The nanobody in this run covered an acidic, partly aromatic surface on a polyketide cyclase from Sulfuriferula, where short strands and their loops lie beside a helix. The structures and binding effects described here all came from computation, and none was measured.

The target sequence: MDWSHIIIPEIPVAAILQHCTLANLPRLCTDVYHVEDIVADGSTARTECLWGVFELECRPIRNGIRYALTSCPNAFQWTVTSRHGETVVHGSINQMTPDPEFAESIAEFLQNFHSGLRQQAHRNDNPPSEP

The starting nanobody: QVQLQESGGGLVQPGGSLRLSCAASGSGFRVLIMGWYRQVPGKERELVATIYLFGATVFADSARGRFTISRGNAKNTVYLQMNNLKPEDTAVYYCWSLTRSGRRTSTWGQGTQVTVSS

Residues are numbered sequentially along each chain, without an antibody numbering scheme. In the starting model, the binder's CDR2 residues Tyr52, Leu53 and Phe54 lay along the target's Glu48 to Gly52 stretch, with Phe54 also reaching the helix. Binder Ile33, Leu98 and Arg104 rested on target Tyr33, while binder Arg30, Lys75 and Arg100 paired with target carboxylates. Each mutant was made from the working design, the best so far, and replaced it only if predicted to be better.

The first mutant, Y52L with A56V, sent predicted binding sharply down. Binder Tyr52 had hydrogen-bonded to target Glu48 and lain against Leu50, Trp51 and Gly52, whereas binder Ala56 only grazed Trp51. The mutant could not be placed reliably on the target. Leucine has neither the ring nor the hydroxyl, so I suspected position 52, though both CDR2 substitutions came together.

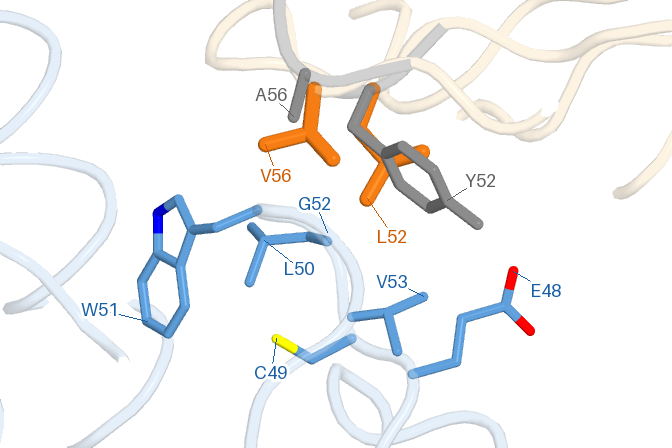
Y52L and A56V laid onto the earlier pose near target Glu48 to Val53, with old side chains in gray, new ones in orange and target residues in blue. These views use one predicted model apiece and draw its polar contacts as dashes; the text counts only contacts that most of the models share.

F54E with R104H computed as far worse for binding than the working design, and no dependable pose emerged. Binder Phe54 had sat among target Trp51, Glu101, Phe102 and Ser105, probably a poor place for another carboxylate. In CDR3, Arg104 had hydrogen-bonded to the backbone of target Thr30, which a shorter histidine might not reach.

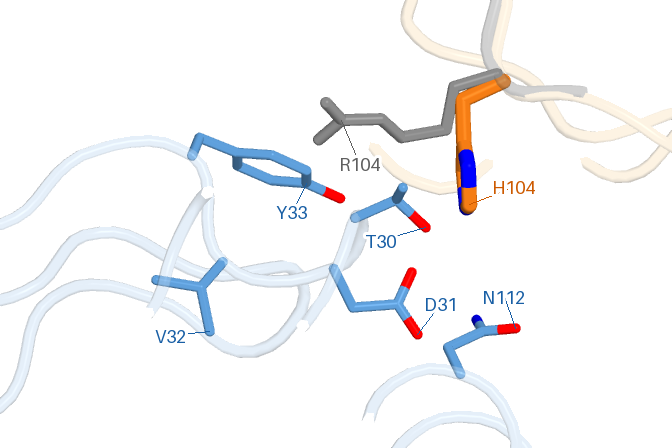
R104H laid onto the earlier pose near target Thr30 to Tyr33 and Asn112.

With I33F and L98Y applied, binding was predicted to be enhanced. Both old side chains had touched only target Tyr33. In CDR1, the new Phe33 kept that contact and extended to target Glu48, Cys49 and Leu50, while Tyr98 in CDR3 added packing and a backbone hydrogen bond at target Thr30. Binder Leu32 also settled against target Asp31 and Leu50, and binder Trp96 against Tyr33. The larger rings seemed to fill the interface better, and both entered the working design.

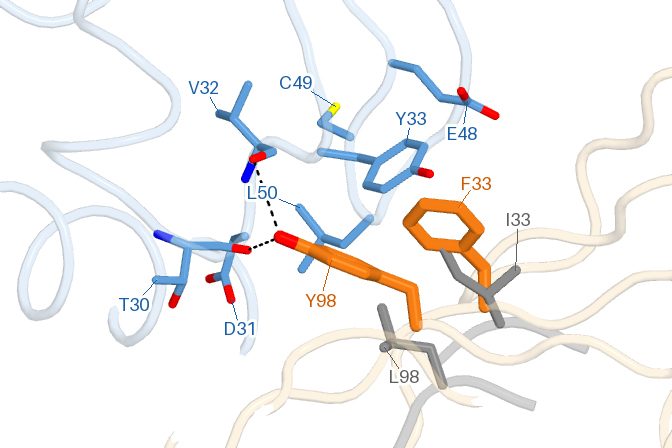
I33F and L98Y beside target Thr30 to Tyr33 and Glu48 to Leu50.

Next came L32T with R100S, which loosened the modelled hold on the target. Binder Thr32 still touched target Leu50 but no longer Asp31. In CDR3, Ser100 hydrogen-bonded to target Thr30 and Asp31, but Arg100's salt bridges to Asp31 and Glu108 were gone. Neutral hydrogen bonds may have been a poor exchange for charge pairing on so acidic a surface.

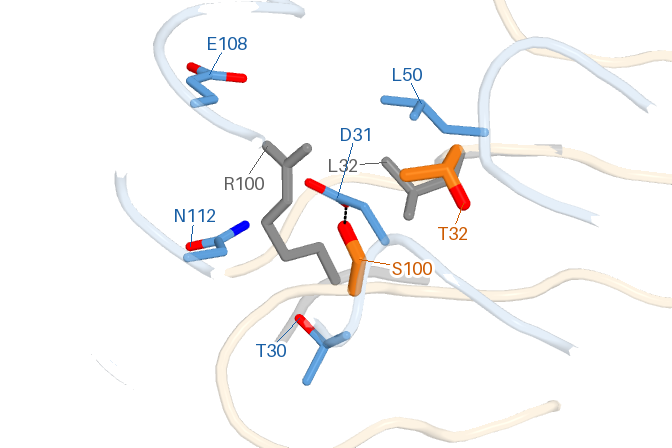
R100S and L32T with target Thr30, Asp31, Leu50, Glu108 and Asn112.

As a variant of the working design, F54M with A56Q was a stronger predicted binder. Binder Met54 kept target Glu101 and Phe102 but gave up Trp51 and Ser105, and Gln56 only brushed the target from Trp51 to Phe54. A flexible methionine may fit the helix more comfortably, but the contacts did not really explain the gain. Both substitutions were carried forward.

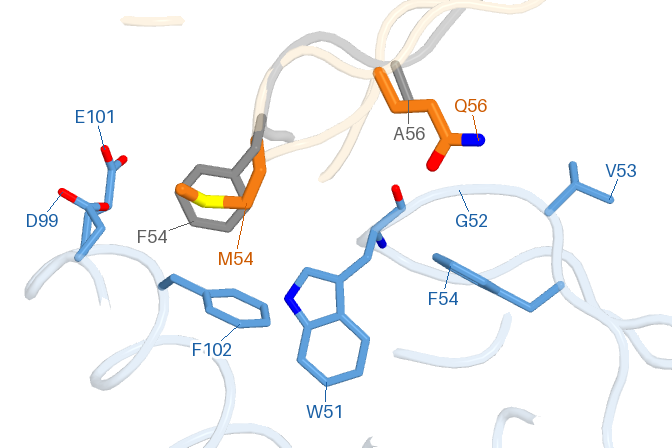
F54M and A56Q near target Trp51 to Phe54, Asp99, Glu101 and Phe102.

For Y52E with Y98W, predicted binding fell steeply, leaving no trustworthy pose. Glutamate at binder position 52 would face target Glu48, turning a hydrogen bond into likely repulsion. Tryptophan at 98 would add bulk and remove the hydroxyl beside target Thr30. Either could have been responsible.

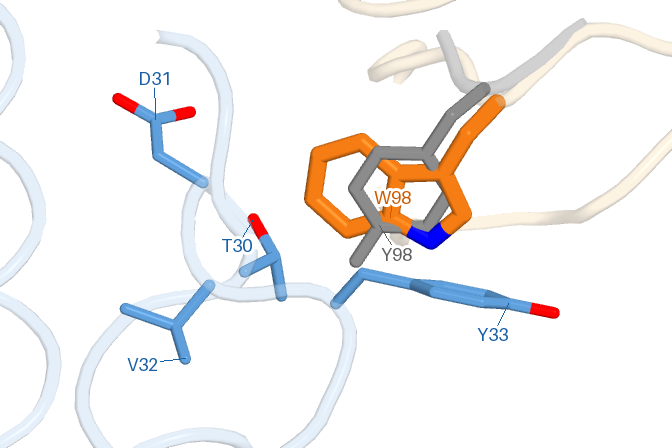
Y98W laid onto the earlier pose beside target Thr30 to Tyr33.

F33I with M54L came out strongly negative for computed binding. Binder Ile33 touched only target Leu50, losing Tyr33, Glu48 and Cys49, and Leu54 traded target Glu101 for Trp51. Binder Gln56 gained a hydrogen bond to the backbone of target Val53, but Leu32 slipped off Asp31 and Tyr98 packed less well at Thr30. The damage was too widespread to assign to one substitution.

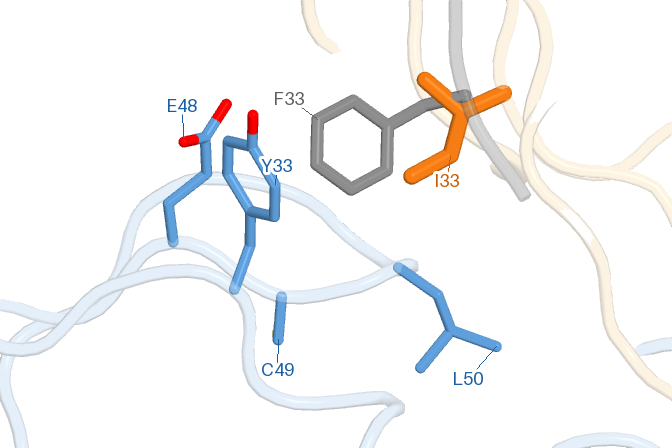
F33I with target Tyr33, Glu48, Cys49 and Leu50.

With L32D and Y98L in place, expected binding was greatly reduced. Binder Asp32 hydrogen-bonded to target Tyr33 but brought a negative charge close to Asp31, where leucine had packed. Leu98 kept only target Tyr33, and binder Phe33 came away from Glu48, Cys49 and Leu50. New backbone hydrogen bonds from binder Gln56 and Arg104 apparently did not compensate.

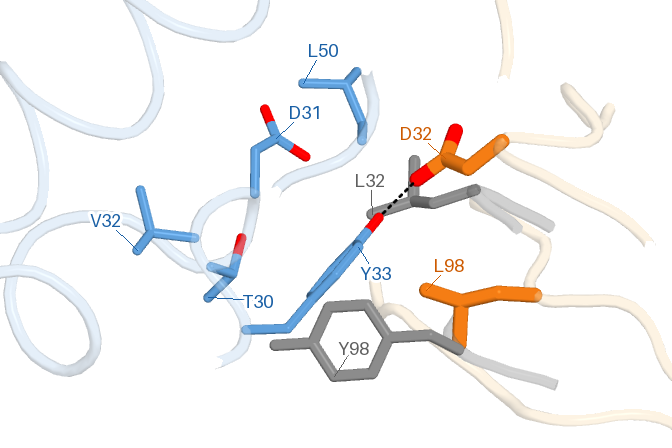
L32D and Y98L near target Thr30 to Tyr33 and Leu50.

The pairing of R30K and R104K tightened the predicted hold. In CDR1, Lys30 made the same salt bridge to target Glu108 as the arginine had. Binder position 104 by then had no persistent target contact with either side chain. The contacts offered no explanation for the improvement, and both lysines joined the working design.

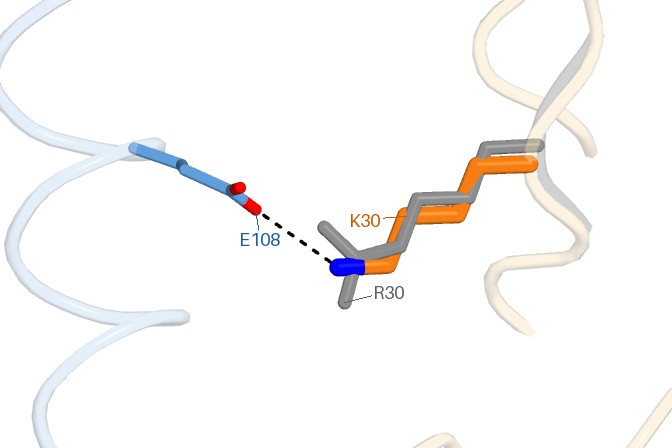
R30K and target Glu108.

Y98L with R103G made a weaker predicted binder than the working design. Leu98 again held target Tyr33 but lost Thr30, and binder Leu32 left Asp31. Binder Arg103 had no lasting contact, and its glycine replacement just skimmed Thr30. Although binder Lys104 gained hydrogen bonds to the backbone of target Pro26 and Val32, the result suggested that tyrosine suited position 98 better.

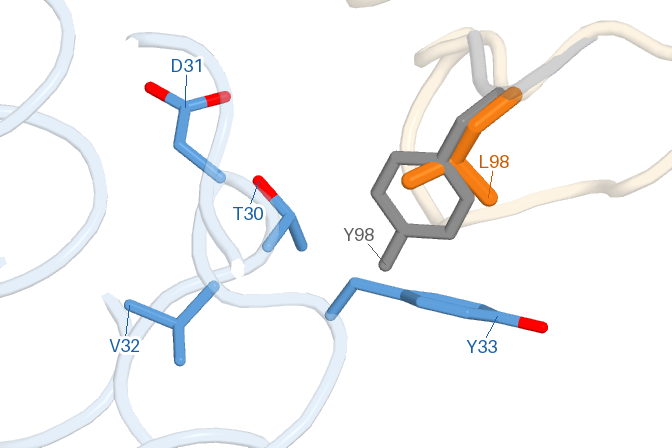
Y98L beside target Thr30, Asp31, Val32 and Tyr33.

In the L32W and Y52F mutant, computed binding dropped a long way, and the pose was uncertain. Phenylalanine kept the ring at binder position 52 but could not hydrogen-bond to target Glu48. That did not isolate the hydroxyl's value, since tryptophan may simply have been too large for Leu32's place against target Asp31 and Leu50.

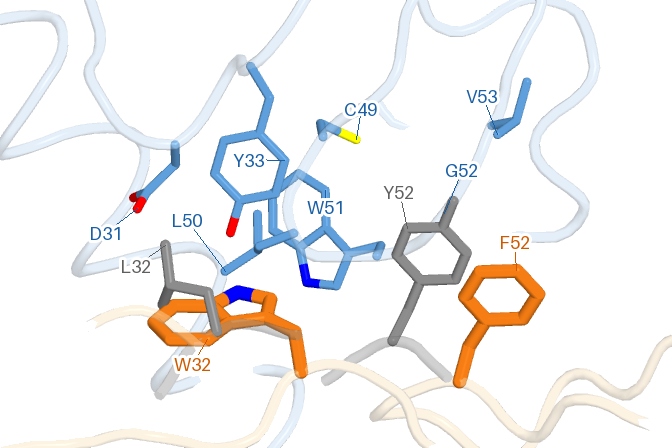
Y52F and L32W near target Asp31, Tyr33 and Cys49 to Val53.

Set against the working design, L53R with Y98K computed as much worse for binding. Binder Arg53 preserved leucine's packing and main-chain hydrogen bond with target Leu50. Lys98 touched target Tyr33 but lost Thr30, binder Leu32 left Asp31 and Leu50, and binder Phe33 left Cys49. Neither new charge found a salt bridge, so an acidic surface did not seem to reward cations indiscriminately.

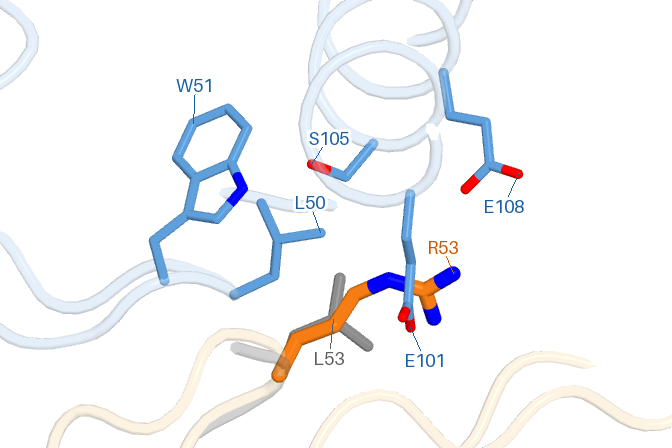
L53R with target Leu50, Trp51, Glu101, Ser105 and Glu108.

With F33V and R103S applied, predicted binding was about maintained, and the working design stood. Binder Val33 kept target Tyr33 and Leu50 but not Glu48 or Cys49, and position 103 remained free of steady contacts. Binder Tyr98 exchanged its hydrogen bond to target Thr30 for one to His34, Gln56 gained one to Val53, and Leu32 and Trp96 lost some packing. Phenylalanine's extra reach thus looked dispensable, at least in this pairing.

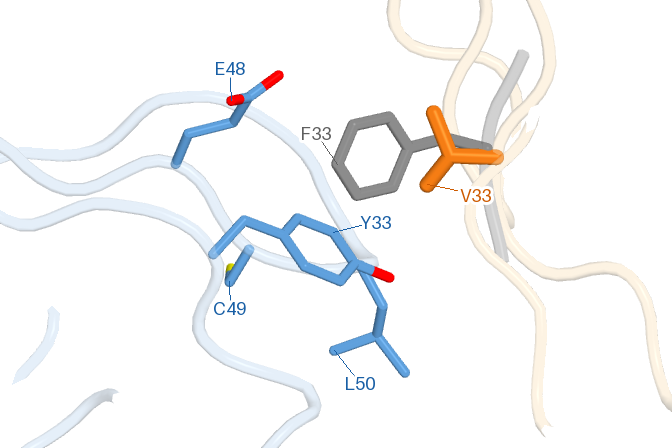
F33V beside target Tyr33 and Glu48 to Leu50.

L32A with Y52H left the modelled hold far looser, without a credible pose. Alanine would remove most of binder Leu32's packing against target Asp31 and Leu50. Histidine can donate a hydrogen bond, but from binder position 52 it may have fallen short of target Glu48.

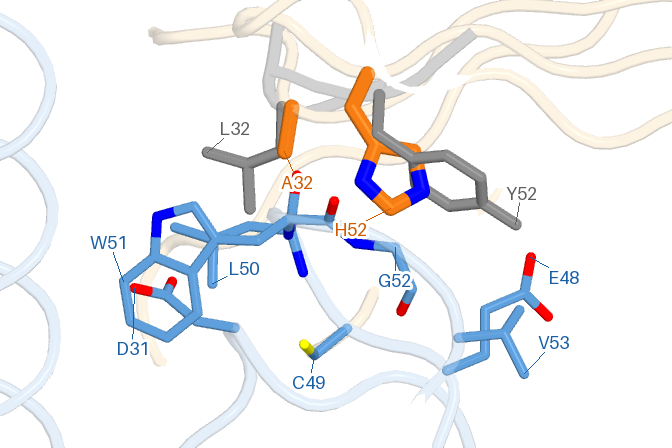
Y52H and L32A laid onto the earlier pose near target Asp31 and Glu48 to Val53.

F33Y with L53H was predicted to be a much weaker binder, and it too could not be positioned with confidence. The added hydroxyl at binder position 33 may have crowded the target around Glu48, and His53 would set a polar ring against target Leu50. Without a pose, both ideas remained guesses.

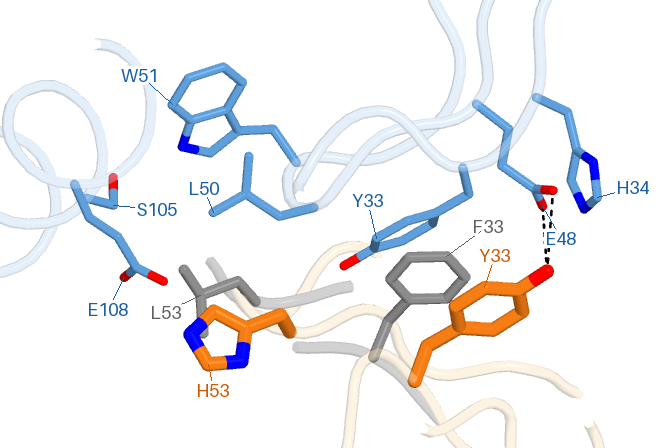
F33Y and L53H among target Tyr33, His34, Glu48, Leu50, Trp51, Ser105 and Glu108.

For M54I with Y98M, expected binding went down heavily. Binder Ile54, like leucine before it, touched target Trp51 and Phe102 but not Glu101, and Met98 kept Tyr33 without Thr30. Binder Lys30 switched from target Glu108 to Glu104, and Leu32 lost its packing. Branching at 54 may have been awkward, though losing Tyr98 could also account for the decline.

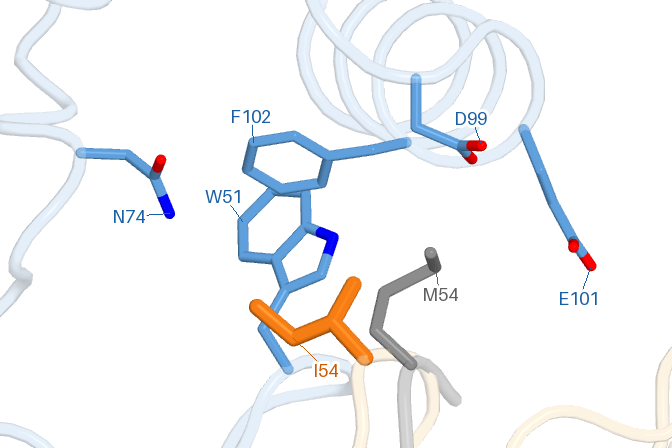
M54I near target Trp51, Asn74, Asp99, Glu101 and Phe102.

The best design overall therefore carried R30K, I33F, F54M, A56Q, L98Y and R104K. It had a confidently modelled interface and was predicted to bind far better than the starting nanobody.

Its sequence: QVQLQESGGGLVQPGGSLRLSCAASGSGFKVLFMGWYRQVPGKERELVATIYLMGQTVFADSARGRFTISRGNAKNTVYLQMNNLKPEDTAVYYCWSYTRSGRKTSTWGQGTQVTVSS

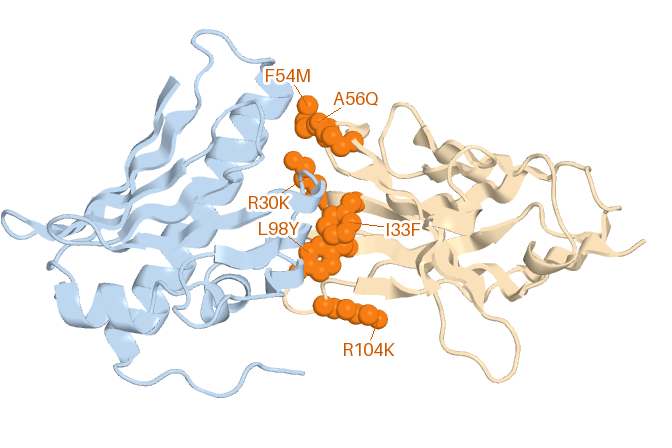
The whole final complex, with the target in pale blue, the binder in pale orange and side chains differing from the start as orange spheres.

With the caveat that every substitution was tested in a pair, the predictions favored tyrosine at binder position 52, against target Glu48 and Trp51, and at 98, spanning target Thr30 and Tyr33. Every mutant that removed either tyrosine fared worse. Around target Leu50 they favored nonpolar side chains: leucine at binder 32 and 53, and phenylalanine at 33, with valine apparently tolerated. Methionine at binder 54 suited target Glu101 and Phe102, alongside glutamine at 56.

At the rim, the favored design paired binder Lys30 with target Glu108, Arg100 with Asp31 and Glu108, and the untested framework residue Lys75 with Glu101. The predictions argued against acidic residues at binder 32, 52 or 54, branched side chains at 54, a neutral residue at 100, and positive charges in the interface that had no carboxylate to meet.